A binder for this site on the cell wall-binding protein from Micromonospora faces mixed chemistry: tryptophans on short strands, backbone available for hydrogen bonding, and a scattering of positively charged arginines. Here a nanobody took it on, one round of mutation at a time. All structures and binding outcomes were computational predictions, and none was measured.

Target sequence: MSGVSLTLHAMTTWLYAYDGGKPFAWTSDGRDYWIVGGSTWWARRDGKWLYSPRGRVVGYFDGQTVYDSDTHRPAYFVG

Starting nanobody: QVQLVESGGGLVQAGDSLRLSCAASGLTSPIKSLGWFRQAPGREREFVASIDLDTGITYGTDSVKGRFAISRDNAKNTMYLQMNSLKPEDTAVYYCAAGEYRGDLLTFKYWGQGTQVTVSS

Predicted structure:
Amino acid sequence: MSGVSLTLHAMTTWLYAYDGGKPFAWTSDGRDYWIVGGSTWWARRDGKWLYSPRGRVVGYFDGQTVYDSDTHRPAYFVG
Amino acid sequence: QVQLVESGGGLVQAGDSLRLSCAASGLTSPIKSLGWFRQAPGREREFVASIDLDTGITYGTDSVKGRFAISRDNAKNTMYLQMNSLKPEDTAVYYCAAGEYRGDLLTFKYWGQGTQVTVSS
């Protein structure tokens, strides 16, 4: 299952935890990010900013790295 | 208890329209969203569209924008997905789902059994 997903990954972008590299979330449209499993909407991207479903800023992109909006430390990276 | 029953799936040709229905019962106060997901063979289940039950605001994935429209009949506790200009890549089992917020996250916890939509070229 996961191997097939990776083969078809050309239209799917993954975020991995900065420490340890575990998959955290994915997007198929560059806008809405879903936690692994696909049943939980984590955030919506607008520009560099990531907003929770309730509209709170949770992170931001700088290059291929997503920073936590509270700590400003790297949280995830684009794989 | 929450029950979601999909209907309206079928076999259609590319370019056709189809309307899916989701009869929802037992919706309780924690539930704030109804939505549609789909799963094609060999692919992961993906979000299609949803509607916030308090505000009526709708969300939809880009691949169906302009072609699919979600709506709700509050009097009947029924959600609809109007699917226009169907393409073979829309072929999938379509699931109705109900979601609730956990903090800032929206989690879809309740699922129907699905209805098959097949679009032939």
């Amino acid at each position: 299952m996961s191997g097939v997903s990776l083969t078809l990954h050309a239209m799917t972008t993954w975020l991995y935890a900065y420490d340890g590299g575990k998959p955290f979330a994915w997007t198929s449209d560059g806008r809405d990010y879903w936690i692994v499993g696909g049943s939980t909407w984590w955030a919506r991207r607008d520009g560099k900013w990531l907003y929770s479903p309730r509209g709170r800023v949770v992170g931001y992109f700088d290059g291929q790295t997503v920073y936590d909006s509270d700590t400003h430390r790297p949280a995830y990276f684009v794989g | 208890q929450v029950q979601l029953v999909e209907s309206g799936g079928g076999l259609v040709q590319a370019g056709d329209s189809l309307r899916l229905s989701c009869a929802a019962s037992g919706l309780t106060s924690p539930i704030k969203s109804l939505g549609w997901f789909r799963q094609a063979p060999g692919r992961e289940r993906e979000f299609v569209a949803s509607i916030d039950l308090d505000t009526g605001i709708t969300y939809g994935t880009d691949s169906v924008k302009g072609r699919f429209a979600i709506s709700r009949d509050n009097a009947k506790n029924t959600m609809y997905l109007q699917m226009n200009s169907l393409k073979p890549e829309d072929t999938a089992v379509y699931y109705c789902a109900a979601g609730e917020y956990r903090g800032d996250l929206l989690t879809f916890k309740y699922w129907g059994q699905g209805t098959q939509v097949t679009v032939s070229s």

Residues are numbered sequentially along each chain, not by an antibody scheme. In the starting model, the binder's CDR3 loop paired its backbone with target S39 and W41, while framework residues F37 and F47 rested against target W34.

Relative to the starting design, the first round's variant, with Y101I and F108W in CDR3, was predicted to bind worse. Position 101 kept target R54 but lost P53. W108 preserved the backbone bond to target S39, yet neither it nor binder F37 still touched W34. Binder K32, D52 and D54 gained contacts with target R54, apparently too little compensation, and both mutations were dropped.

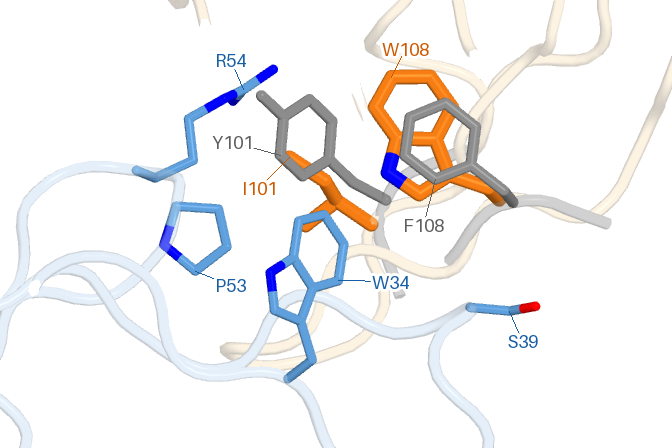
Y101I and F108W near target W34, S39, P53 and R54, with old side chains gray, new ones orange and target residues blue. These views use one predicted model apiece and draw its polar contacts as dashes; the text follows the consensus of the predictions, so the two can differ.

The binder carrying Y59E in CDR2 and D104L in CDR3 showed a predicted gain in affinity. Y59 had lain against target W41 and R44, whereas glutamate formed a salt bridge with R44. L104 gave up a salt bridge to target R56 and contact with S52, leaning on R56 instead, and binder L105 reached target I35. Either mutation could have driven the gain, and the pair became the running best.

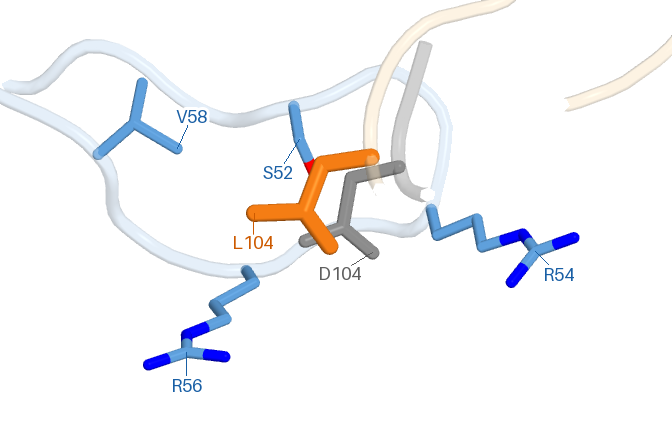
D104L beside target S52, R54, R56 and V58.

Honestly, the L104M and L105F mutant looked like a large step backward in the model. Methionine extended from target R56 to S52 and V58. Phenylalanine kept target W42 but exchanged I35 and T40 for S52, perhaps because a rigid ring could not sit where leucine had. Neither was kept.

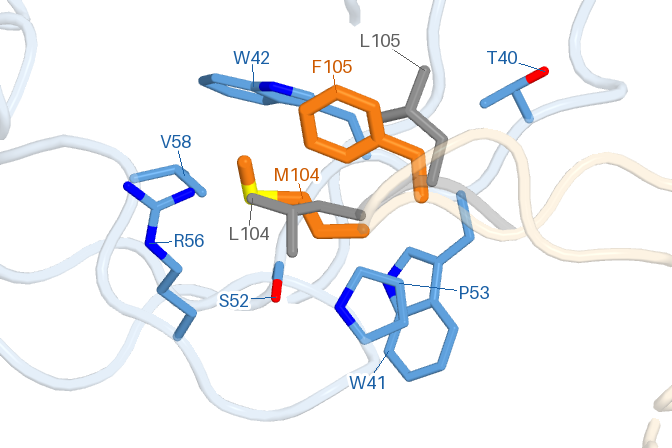
L104M and L105F among target T40, W41, W42, S52, P53, R56 and V58.

With L105I, the running best was roughly matched in predicted binding. Isoleucine retained target T40 and W42 and lost I35, suggesting that this last contact mattered little. Leucine stayed.

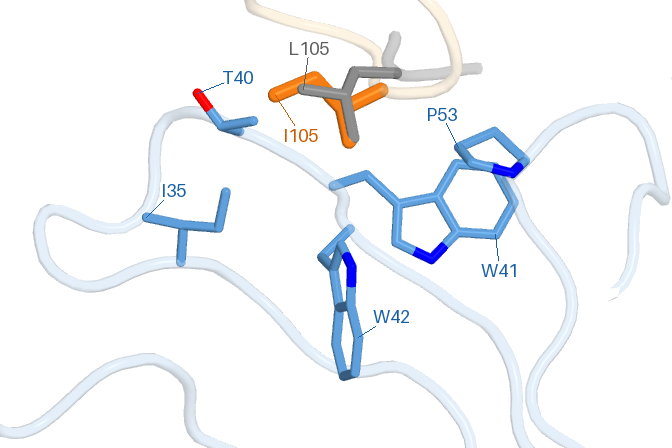
L105I near target I35, T40, W41, W42 and P53.

When L105F and L106I were applied, predicted binding weakened sharply. Binder L106 had made a backbone hydrogen bond with target W41 while its side chain lay against W41 and P53. The variant could not be placed reliably, leaving no new contacts to interpret, and was discarded.

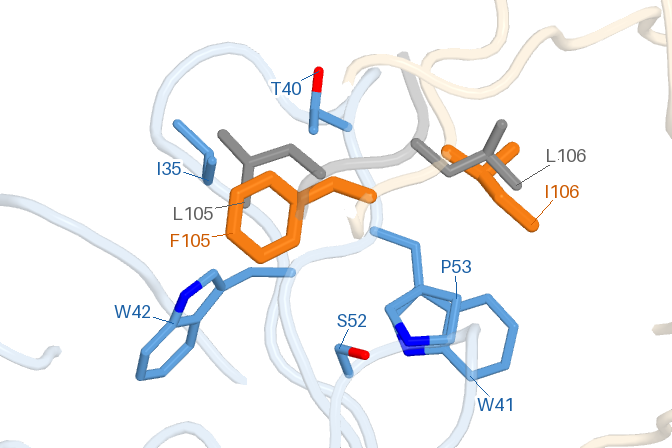
L105F and L106I with target I35, T40, W41, W42, S52 and P53.

Once the binder acquired L105Y alone, the modelled complex was less stable. Like phenylalanine, tyrosine touched target W42 and S52 and abandoned I35 and T40. An aromatic ring seemed a poor fit here, so the running best stood.

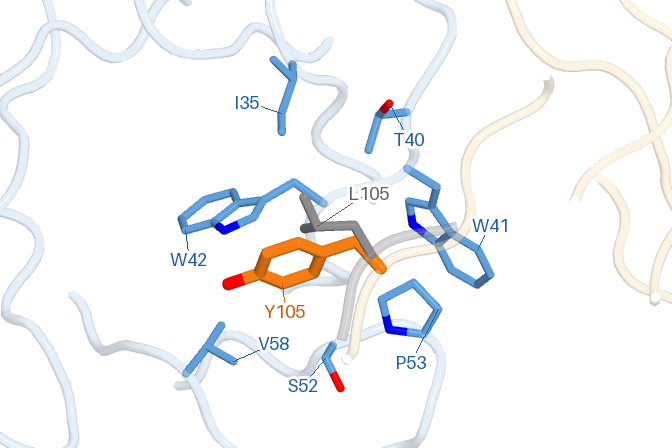
L105Y near target I35, T40, W41, W42, S52, P53 and V58.

Relative to the running best, L105I with F108T was predicted to bind far worse. No convincing pose emerged, and the pair was dropped. Since L105I alone had been about neutral, suspicion fell on position 108, where a small threonine replaced the ring that had met target W34.

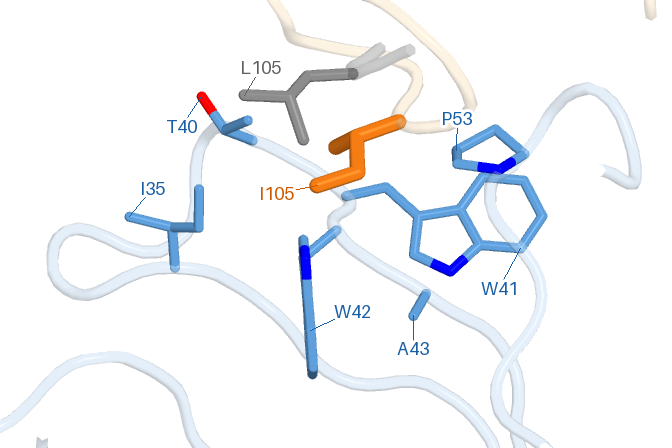
L105I, overlaid on the earlier design's pose, near target I35, T40, W41, W42, A43 and P53.

The binder carrying L106S and T107L showed a steep loss of predicted affinity and no dependable pose. Serine removed most of the greasy side chain facing target W41 and P53, while leucine lacked the hydroxyl that T107 could offer target T40. Either might have been responsible, and neither went forward.

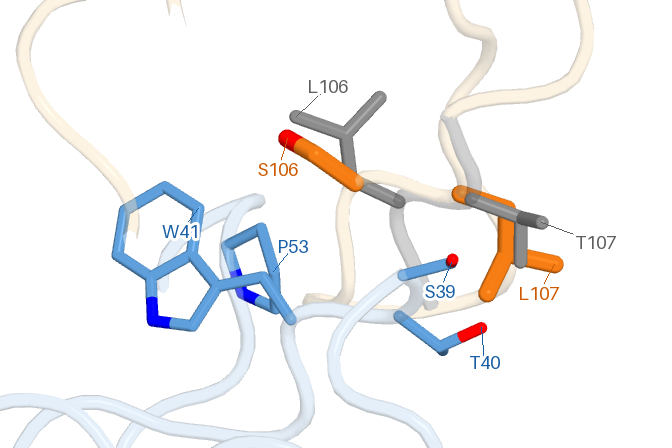
L106S and T107L on the earlier design's pose, beside target S39, T40, W41 and P53.

The L106Q and T107L mutant looked like a major setback in the predictions too. Glutamine offered more length than serine, but it was still polar, and the T107 hydroxyl was still missing. With its placement uncertain, this variant was also set aside.

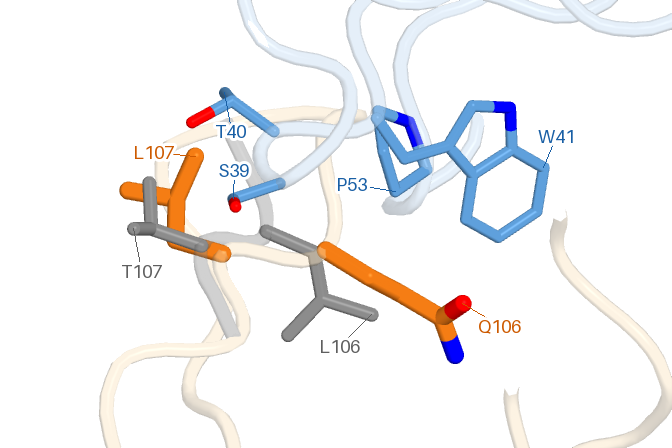
L106Q and T107L on the earlier design's pose, beside target S39, T40, W41 and P53.

Against L106V, the running best was predicted to be much the better binder, and it stayed. Even this conservative mutation left no trustworthy pose. Valine is hydrophobic but shorter and branched next to the backbone, so leucine's particular shape probably mattered against target W41 and P53.

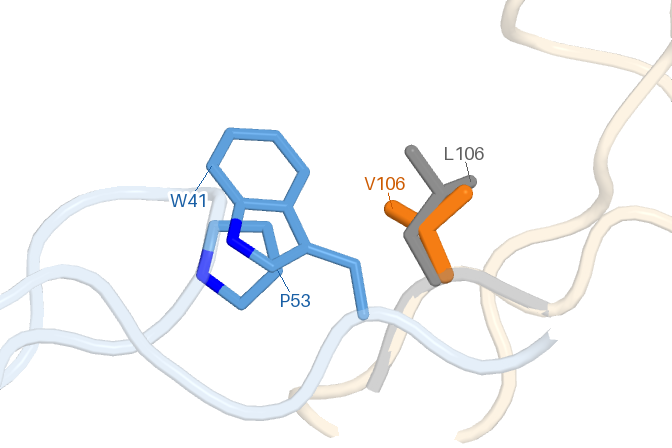
L106V beside target W41 and P53.

When L105H and L106D were applied, predicted binding fell heavily, with no settled pose. The discarded pair put a polar ring beside target W42 and a negative charge against W41 and P53, where even valine had not sufficed.

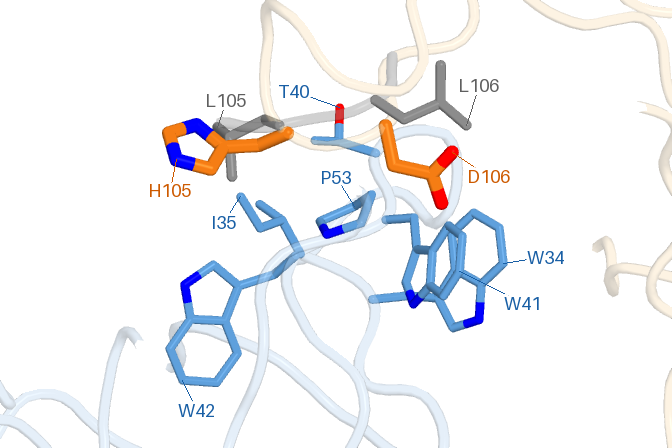
L105H and L106D on the earlier design's pose, near target W34, I35, T40, W41, W42 and P53.

With G103N and L104V, the modelled complex became much less stable. The binder shifted, position 104 moved from target R56 to S52, and binder L105 lost target I35. Neither glycine nor asparagine at 103 held a consistent contact, so any harm there may have come from restricting the loop's backbone. Both mutations were dropped.

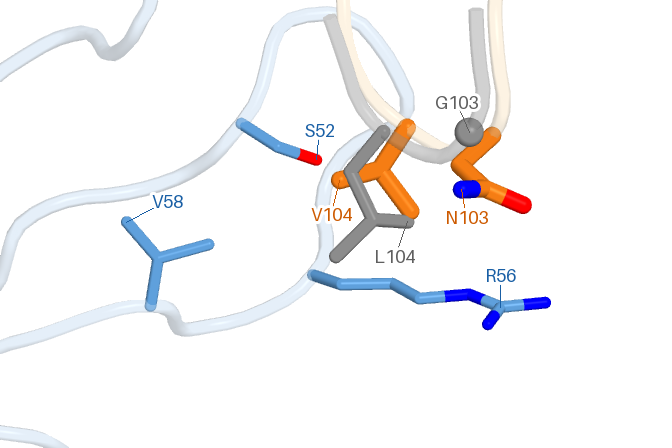
G103N and L104V with target S52, R56 and V58.

Compared with the running best, Y101D with L104Q was expected to bind far worse and was not kept. Aspartate might have seemed a good partner for target R54, but it removed the ring lying against that arginine, while glutamine replaced the leucine beside target R56. Without a credible pose, their effects could not be separated.

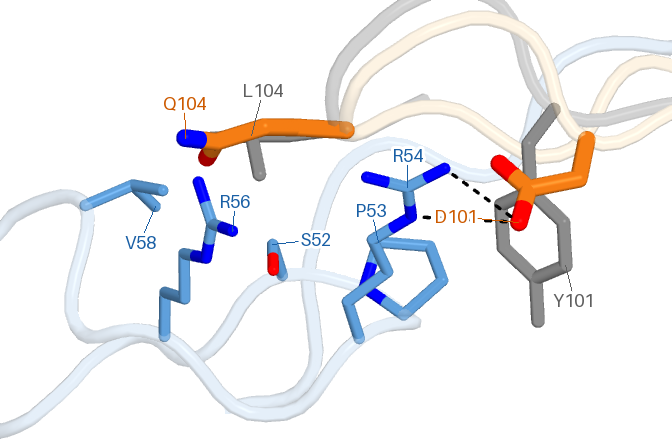
Y101D and L104Q near target S52, P53, R54, R56 and V58.

The binder carrying L104T showed a predicted gain in affinity and became the running best. Threonine left target R56 and nestled against S52 and V58. A compact side chain with both a hydroxyl and a methyl group plausibly suited that partly polar, partly greasy spot.

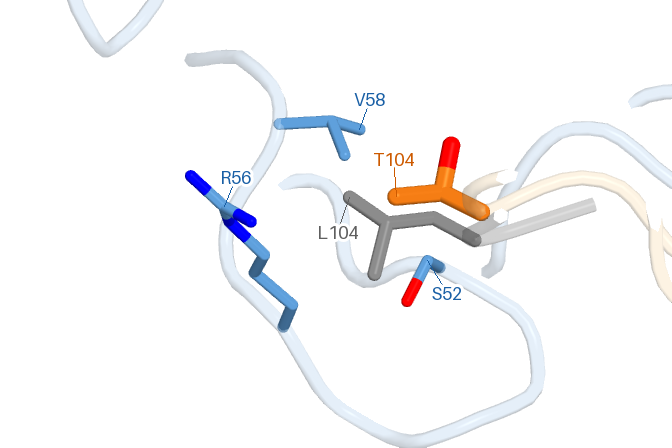
L104T beside target S52, R56 and V58.

The Y101F and L105S mutant looked like an improvement in the model and took over as the running best. F101 stayed against target R54 but no longer met P53. Serine only grazed the surface that leucine had covered, including target I35, T40 and W42. Binder T104 also lost target S52, and L106 lost its side-chain contact with W41. These losses did not explain the gain, and neither mutation was tested alone.

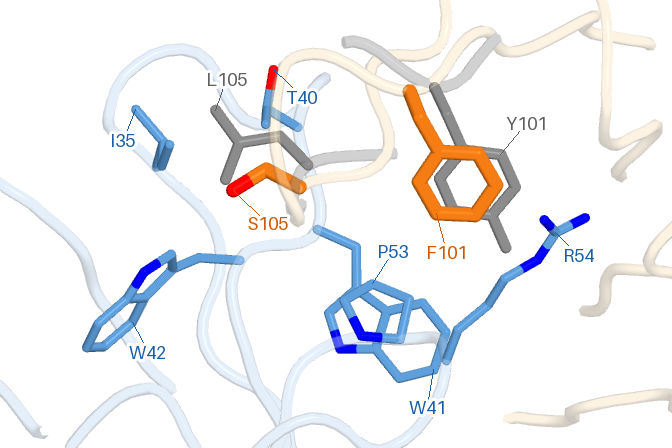
Y101F and L105S among target I35, T40, W41, W42, P53 and R54.

Set against F108T alone, the running best remained far stronger in predicted binding and was retained. The variant had no reliable pose. Threonine could in principle make the same backbone bond to target S39, which pointed to the phenyl ring against W34 as the important loss.

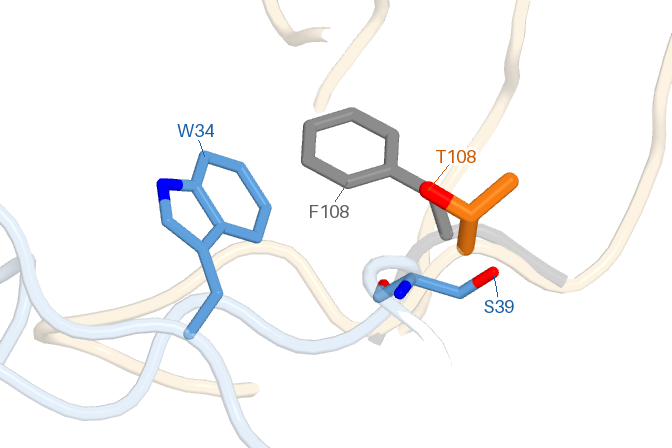
F108T on the earlier design's pose, beside target W34 and S39.

When T104L and L106D were applied, predicted binding weakened greatly and the pose became uncertain. Leucine at 104 had been workable earlier, if less favored than threonine, so the charge placed beside target P53 was the likelier cause. Neither was carried forward.

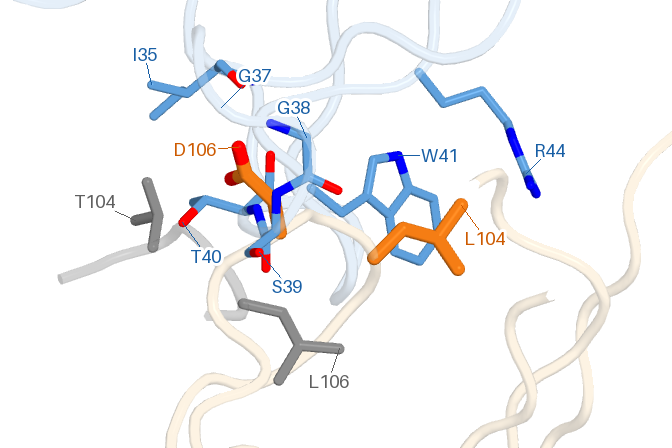
T104L and L106D on the earlier design's pose, with target I35, G37, G38, S39, T40, W41 and R44.

Once the binder acquired D54L in CDR2, the modelled complex was far less stable. In the running best, this aspartate formed a salt bridge with target R54, whereas leucine found no lasting partner. The charge pairing appeared important, and aspartate stayed.

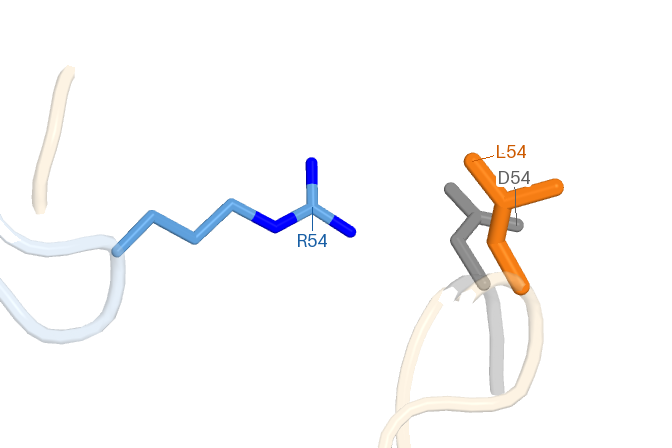
D54L beside target R54.

Relative to the running best, D54L with F108L was predicted to bind far worse, and no dependable pose was found. The pair removed that same salt bridge along with the ring facing target W34. Because D54L was so costly alone, this discarded variant said little about leucine at 108.

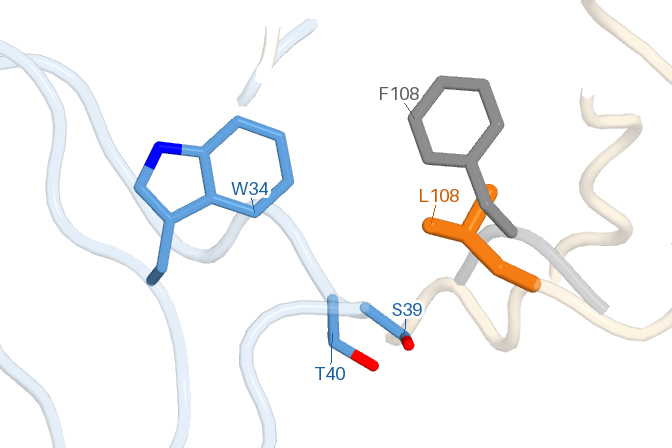
F108L on the earlier design's pose, near target W34, S39 and T40.

The best design overall carried Y59E, Y101F, D104T and L105S. It was predicted to bind far better than the starting nanobody, with a confidently modelled interface.

Final nanobody: QVQLVESGGGLVQAGDSLRLSCAASGLTSPIKSLGWFRQAPGREREFVASIDLDTGITEGTDSVKGRFAISRDNAKNTMYLQMNSLKPEDTAVYYCAAGEFRGTSLTFKYWGQGTQVTVSS

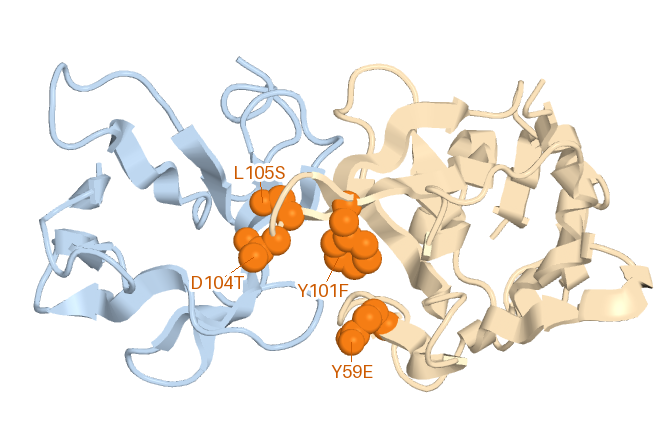
The final complex, with the target pale blue, the binder pale orange and side chains that differ from the start as orange spheres.

For this target, the predictions favor a CDR3 whose backbone pairs with target W41 and S39, with leucine at binder position 106 against target P53 and phenylalanine at 108 against W34, alongside the binder's F37 and F47. Between them, binder T107 hydrogen-bonds to target T40, though it was never changed alone.

Around that core, the models favor acidic binder residues facing target arginines: D52 and D54 at R54, E59 at R44 and D62 at R31, with only D54 tested in isolation. They also favor a compact threonine at binder position 104 beside target V58, and the better designs kept a ring at 101 against target R54. Binder position 105 could be aliphatic or, alongside F101, as small as serine. The predictions argue against aromatic rings at 105, replacing L106, shrinking F108 to threonine, or giving up the charge on D54.